The binder covered a patch of helix and loop on a heme-degrading domain-containing protein from Micrococcales, where aromatic and aliphatic side chains lay among arginines and exposed backbone. All structures and outcomes here were computed, with each effect judged by scoring a predicted interface, and none was confirmed by experiment.

Target sequence: MTILDAPDLLATLTEQDQRLRFTQFEHDDALAVGARIIELARSRTQTISTAVWLGEQLVFQAALAGTSADNDGWMNRKAATVRRFDTSSLGIMKRMEAYGITDVASARMVDPMLYAFNGGAVPIRIGATQVGVVVASGVNDFVEHDLVVEVLDEHLRA

Starting binder, a helical miniprotein of 65 residues: MAGKKFKTKEELEEALEEILEDWRAALKAGDPLAAFDAYGEAFLLYKNNPLISIQEFNALADRFV

The predicted pose of the binder on its target:
């Protein structure tokens, strides 16, 4: 099921936060997740960049042809959002929509030069604790979110 | 029906202050998502009850930081 098929997007995103929790997650896991994201994106002709952080360490980064350094900026800002709010960047975007917040600067919430409120970044969790972030950038942000979640789900079951 | 409607500025401001206290408490507890949600609920209530300006809302919220 894609996130666009969900009858209640915020409820679905909350369920993902509660379900996508590992018992352990180390560098080899981050490398496997990043490699799988790229493998799937290539097979689907999705022109994305991806990055996986453990804490503040960039463990994996790859960029498919058709992306640029602008995608790196998007990934950094999406990751900052996930680190700060401890939920997916799509989850924050949908919260903004639900609350009618259209300009975060005038609402005094956050600095848009440091944070992005678009889908594509998802927390990596051990239990309830966020230990890292997985990000994709380069296509539609709902597609980016679903790609990342699909790979995390797959890895959780492995 | 979920939406709350107020007839006076004073009633709206009282309701906003209750939510903004939840916002302050979440900030003090170091829970940014709870803070985001509390602020969001206050903002939505302000938008659904156009009895005060954005400047008045911001001034009210500033009292809680």

The binder's second helix made most of the starting contacts. Its Phe36 sat among target Phe85, Ile92, Arg95, Met96, Tyr99 and Met109, while the third helix reached target Arg108. Every swap below was in the binder, and each mutant was compared with its parent, the best design up to that point.

The first mutant had valine in place of Tyr39 and tyrosine in place of Asn58, and the modelled interface deteriorated sharply. Tyr39 had hydrogen-bonded to the backbone of target Ala107 and leaned on Met109, while binder Asn58 had rested against target Arg108. The mutant could not be placed reliably. Valine lacks tyrosine's reach and hydroxyl, but the added bulk at 58 could also have mattered.

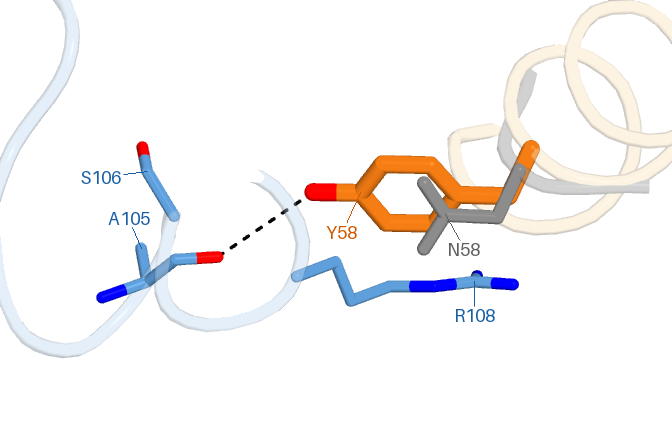
Tyrosine in place of Asn58 near target Ala105, Ser106 and Arg108, with the old side chain gray, the new one orange and target residues blue. Here and below, any dashes link polar atoms that lie close in one sampled model; some don't hold up in repeat predictions, and the text doesn't count them.

Methionine in place of Phe36, with valine in place of Gly40, was strongly disfavored by the calculation. Phe36 had filled the hydrophobic middle of the site, and Gly40, a turn along the helix, had just grazed target Tyr99 and Ile101. No dependable pose emerged. A flexible methionine may have replaced the flat ring poorly, or valine may have crowded the space that glycine left open.

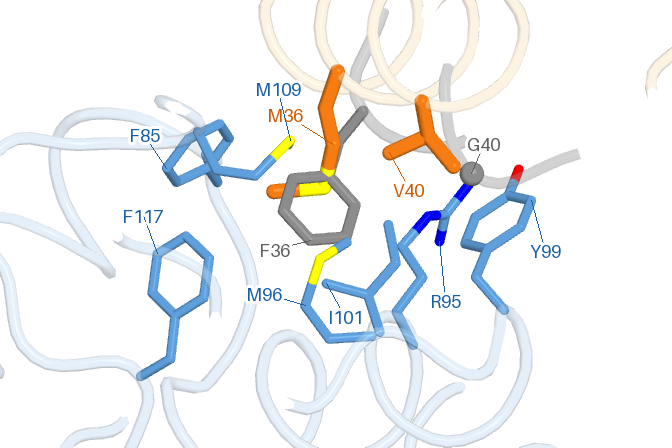
Methionine in place of Phe36 and valine in place of Gly40, with target residues including Phe85, Met96, Tyr99 and Ile101.

With phenylalanine in place of Tyr39 and valine in place of Lys47, predicted affinity was lower. The new ring lay against target Ala107, Arg108 and Met109 but made no hydrogen bond. Lys47 had bonded to the backbone of target Gly100, whereas valine made no lasting contact. Two polar links to the target loop thus disappeared together, a plausible reason for the decline.

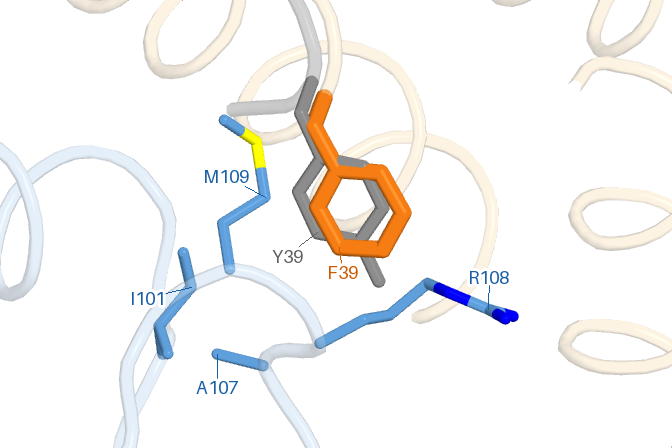
Phenylalanine in place of Tyr39 beside target Ile101, Ala107, Arg108 and Met109.

A mutant with aspartate in place of Glu41 and glycine in place of Asp62 was inferior by the score. Position 41 only brushed target Tyr99 before and after. On the third helix, however, Asp62's salt bridge to target Arg108 was gone. That seemed the likelier cause, although both new residues also tend to support helices less well than those they replaced.

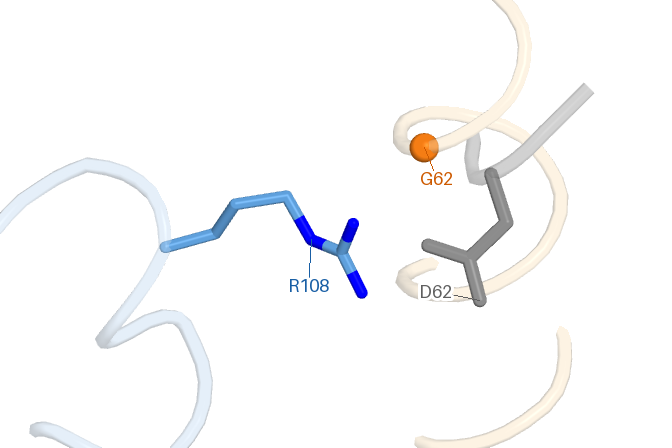
Glycine in place of Asp62 opposite target Arg108.

Glutamine in place of Phe36 and serine in place of Lys47 were together computed to be highly unfavorable. The predicted complex was too uncertain to yield new contacts. Judging from the parent, a polar amide would have faced the target's hydrophobic cluster, and serine was probably too short to reach the backbone of target Gly100.

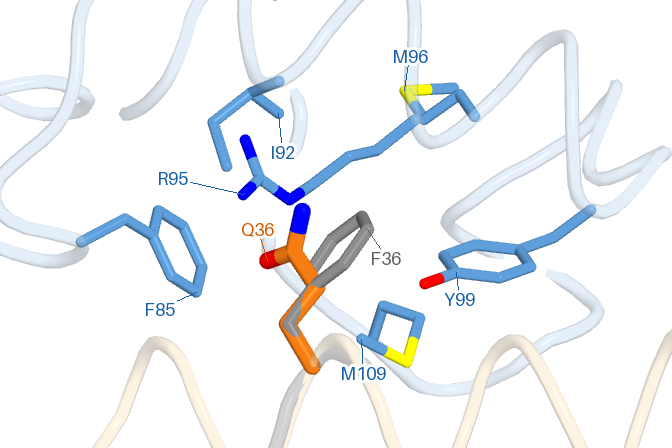
Glutamine in place of Phe36, overlaid on the parent's pose among target Phe85, Ile92, Arg95, Met96, Tyr99 and Met109.

Next came glutamate in place of Pro32 and tyrosine in place of Phe36, and predicted affinity was much lower. Pro32 had nestled against target Arg84 and Phe85, and the mutant found no convincing position. Tyrosine kept the ring at 36, but its hydroxyl may have been costly to bury among nonpolar groups. The accompanying swap left that unproven.

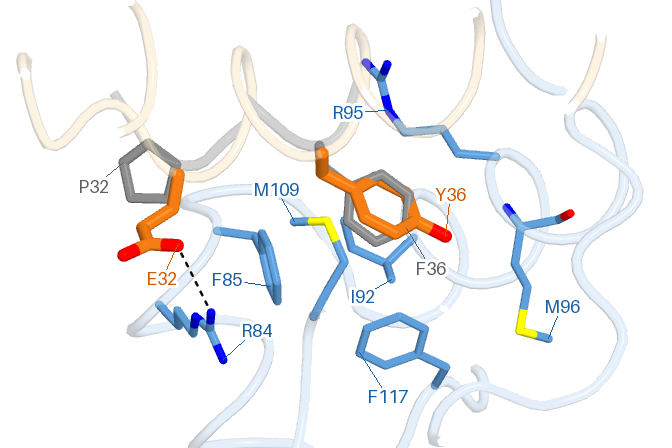
Tyrosine in place of Phe36 and glutamate in place of Pro32, with target residues including Arg84, Phe85, Ile92 and Met96.

When glutamate in place of Pro32 was paired with asparagine in place of Leu33, the modelled interface deteriorated. Glu32 kept proline's neighbors and added a salt bridge to target Arg84. Leu33 had lain against target Thr87 and Arg95, whereas asparagine hydrogen-bonded to Arg95 and the Phe85 backbone. These bonds may not have repaid the lost packing and the cost of stripping water from polar groups. The milder decline also suggested that Tyr36 had contributed to the previous result.

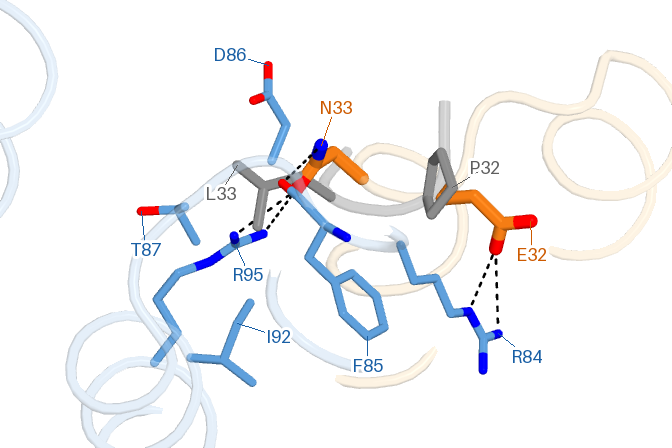
Asparagine in place of Leu33 and glutamate in place of Pro32 near target Arg84, Phe85, Thr87 and Arg95.

The calculation heavily disfavored valine in place of Leu33 combined with proline in place of Lys47. The original residues had touched opposite ends of the site, target Thr87 and Arg95 at one and Gly100 at the other. No trustworthy pose showed what replaced those contacts, but valine has less reach than leucine, and proline could have distorted the helix.

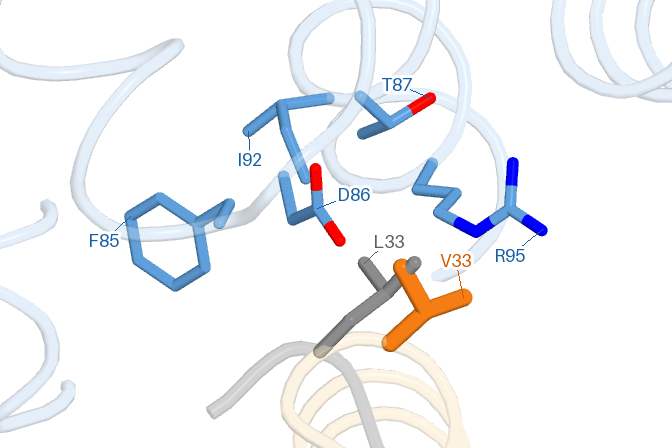
Valine in place of Leu33 beside target Phe85, Thr87, Ile92 and Arg95.

Isoleucine in place of Pro32 plus lysine in place of Asp37 was far inferior by the score. Asp37 had formed a salt bridge with target Arg95 and a hydrogen bond with Tyr99. The mutant's placement was uncertain, but a positive charge facing that arginine would be expected to repel it. Altered packing on target Arg84 and Phe85 may have added to the loss.

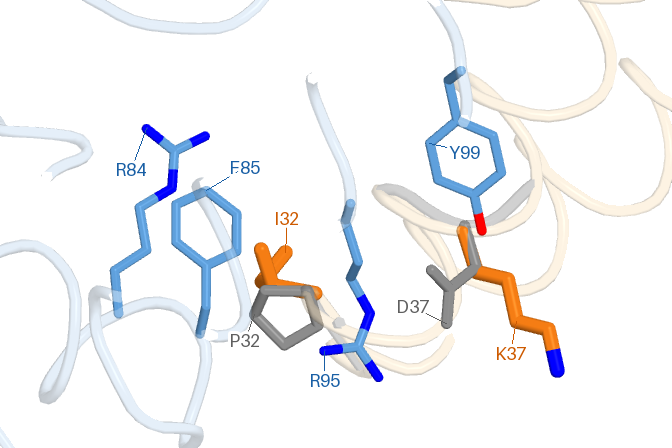
Isoleucine in place of Pro32 and lysine in place of Asp37, overlaid on the parent's pose with target Arg84, Phe85, Arg95 and Tyr99.

Predicted affinity fell steeply with alanine in place of Leu33 and valine in place of Leu44. The first leucine had covered target Thr87 and Arg95, and the second had rested on Tyr99. Both swaps trimmed nonpolar side chains and presumably thinned that packing, though the complex was too poorly defined to show it.

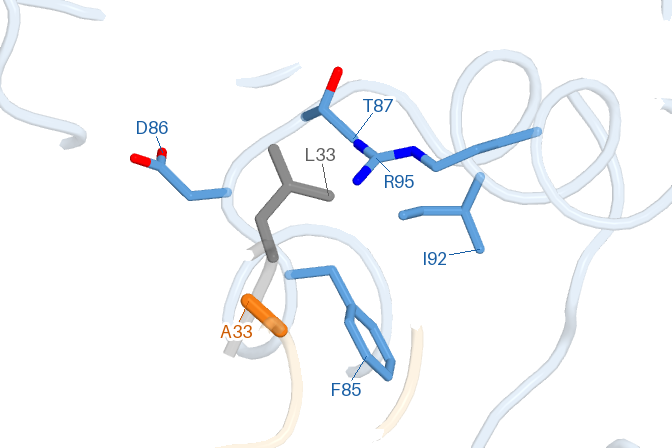
Alanine in place of Leu33 near target Phe85, Thr87, Ile92 and Arg95.

With tyrosine in place of Trp23 and isoleucine in place of Glu41, the modelled interface improved. Trp23, on the first helix, had made no consistent target contact, but tyrosine settled against target Met109. Position 41 still only skimmed target Tyr99. The new methionine contact may have helped, as may a less polar neighbor for Tyr99. Both swaps were carried forward in the new parent.

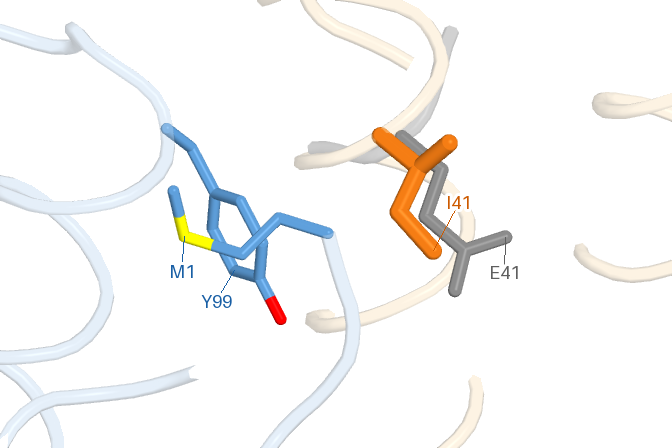
Isoleucine in place of Glu41 with target Met1 and Tyr99.

On that parent, proline in place of Phe36 and phenylalanine in place of Leu44 were computed to be very unfavorable. Phe36 had been touching target Val110 as well as its original partners, and Leu44 had still met target Tyr99. No clear binding mode remained. Proline removed the central ring and probably strained the helix, and an aromatic at 44 evidently did not compensate.

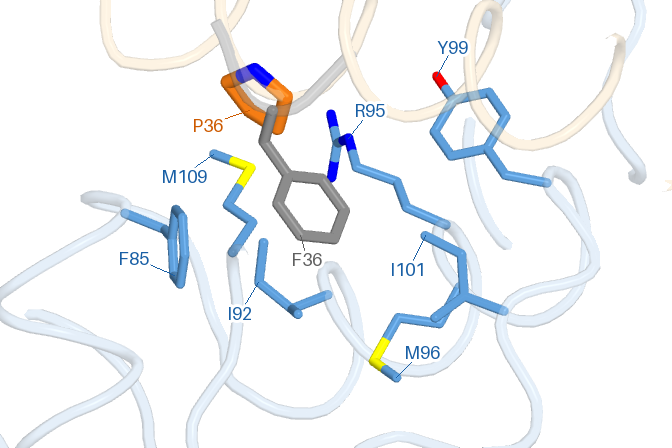
Proline in place of Phe36, overlaid on the parent's pose among target residues including Phe85, Met96, Tyr99 and Met109.

Tyrosine in place of Leu33, alongside leucine in place of Ile41, left predicted affinity far lower. The mutant's contacts could not be read with confidence. Since position 41 had hardly met target Tyr99, the more natural suspect was a large ring where leucine had fitted against target Thr87 and Arg95.

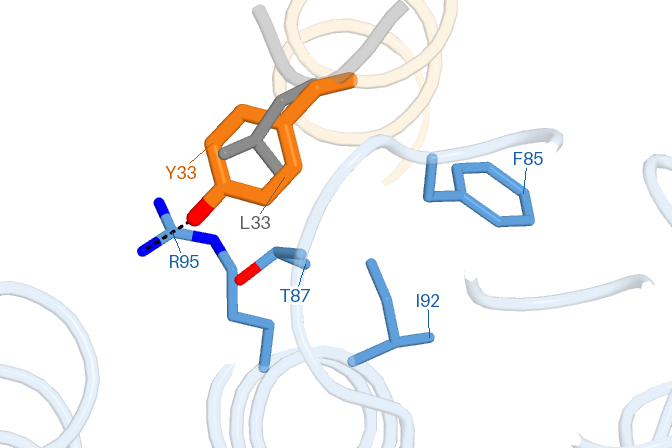
Tyrosine in place of Leu33 beside target Phe85, Thr87, Ile92 and Arg95.

The mutant carrying proline in place of Asp37 and glutamate in place of Asp62 was strongly disfavored by the calculation. These aspartates had paired with target Arg95 and Arg108, respectively, and no reliable arrangement was found without them. Glutamate at least preserved the charge, while proline removed it and intruded on a helix, so position 37 probably mattered more.

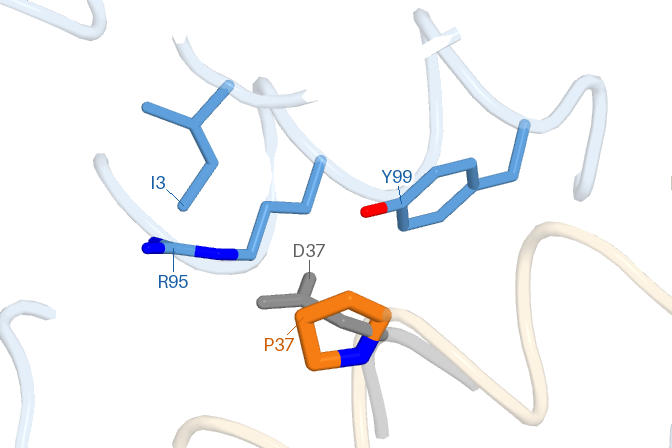
Proline in place of Asp37, overlaid on the parent's pose with target Ile3, Arg95 and Tyr99.

Alanine in place of Leu16 and arginine in place of Tyr46 gave a mutant far superior by the score. Neither position, on the first and second helices respectively, held a target contact before or after. Elsewhere, binder Leu33 gained target Phe85, binder Phe36 gained target Ile101, and binder Ala35 met target Met109 as binder Tyr23 and Tyr39 left it. The helices may have settled differently, but the contacts did not directly explain the gain. This mutant became the parent.

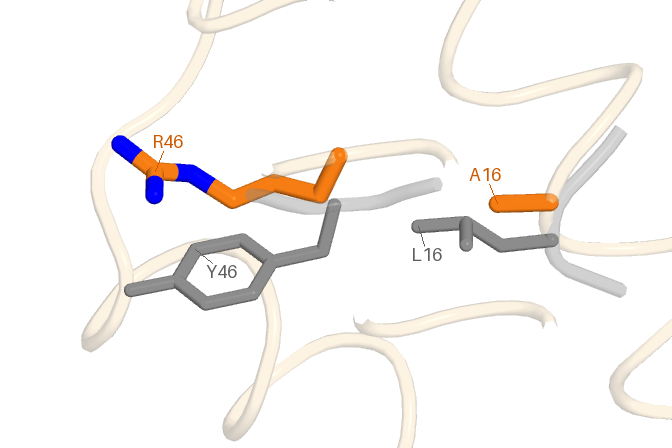
Alanine in place of Leu16 and arginine in place of Tyr46, with no target residue near enough to draw.

The modelled interface deteriorated greatly with isoleucine in place of Leu33 and valine in place of Asp37. Leu33 had spanned target Phe85, Thr87 and Arg95, and Asp37 had held target Arg95 and Tyr99. The mutant had no credible pose. Valine could supply neither the salt bridge nor the hydrogen bond, and two beta-branched residues may have suited the helix poorly.

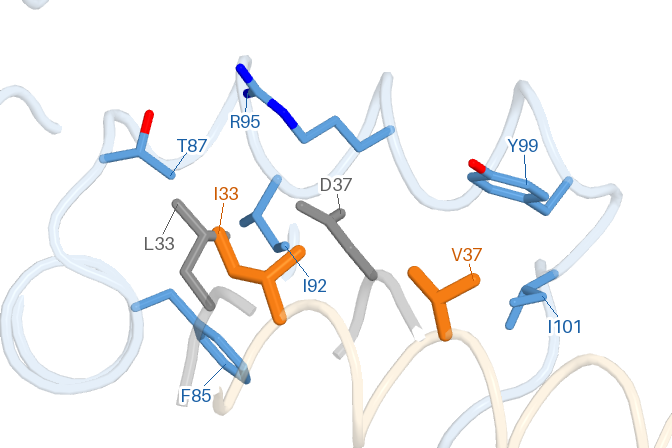
Isoleucine in place of Leu33 and valine in place of Asp37 near target Phe85, Thr87, Arg95 and Tyr99.

Valine in place of Leu33 with glutamine in place of Lys47 made predicted affinity much lower. Valine kept only target Thr87, losing Phe85 and Arg95, and glutamine scarcely reached target Gly100, losing lysine's hydrogen bond. Binder Tyr39 also gave up target Ala107 and a bond to the Arg108 backbone while regaining Met109. New packing of binder Pro32 on target Asp86 and binder Asp62 on target Arg108 apparently could not offset shorter side chains at both ends of the site.

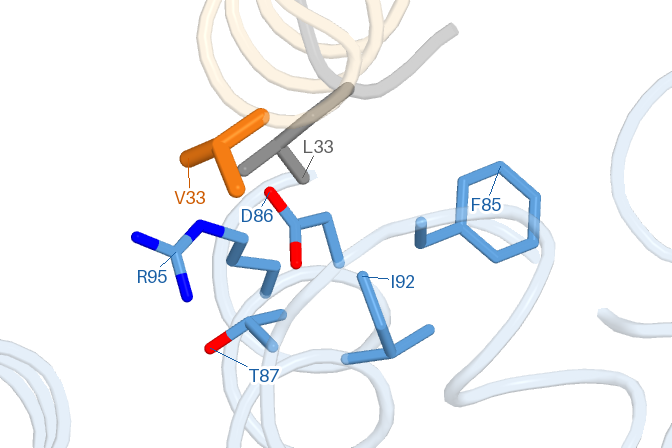
Valine in place of Leu33 with target Phe85, Asp86, Thr87, Ile92 and Arg95.

The best design overall therefore had alanine in place of Leu16, tyrosine in place of Trp23, isoleucine in place of Glu41 and arginine in place of Tyr46. It was far superior to the start by the score, and its interface was predicted with confidence.

Final sequence: MAGKKFKTKEELEEAAEEILEDYRAALKAGDPLAAFDAYGIAFLLRKNNPLISIQEFNALADRFV

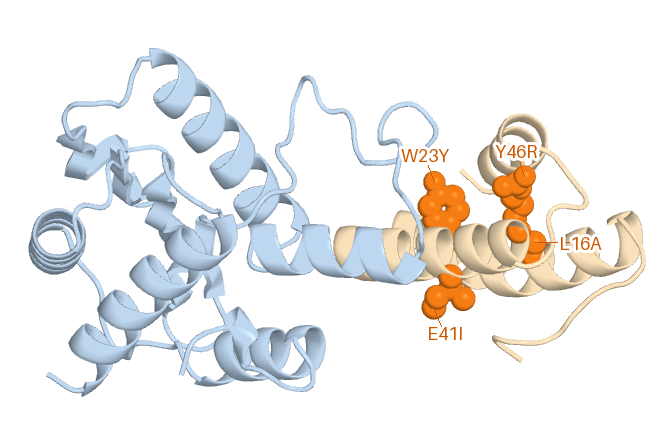
The whole final complex, with the target pale blue, the binder pale orange and side chains that differ from the start as orange spheres.

Because swaps always came in pairs, preferences at single positions remained inferences. The predictions favored a binder centered on phenylalanine at 36, in the hydrophobic cluster around target Phe85, Ile92, Met96 and Met109. Around it they favored nonpolar packing, with Pro32 and Leu33 toward target Phe85, Ala35 on target Met109, Phe43 on target Gly100 and Ile101, and Leu44 on target Tyr99. The preferred polar anchors were aspartates at 37 and 62, facing target Arg95 and Arg108, together with Tyr39, Lys47 and Asn58, which bonded to the target backbone at Arg108, Gly100 and Ser106, respectively.

The calculation disfavored mutants that replaced Phe36 or Leu33, even with similar residues, as well as those that removed an acidic anchor, shortened Lys47 or put proline within the contact helix. What it favored was keeping those contacts intact and varying positions at the edge of the interface or away from it.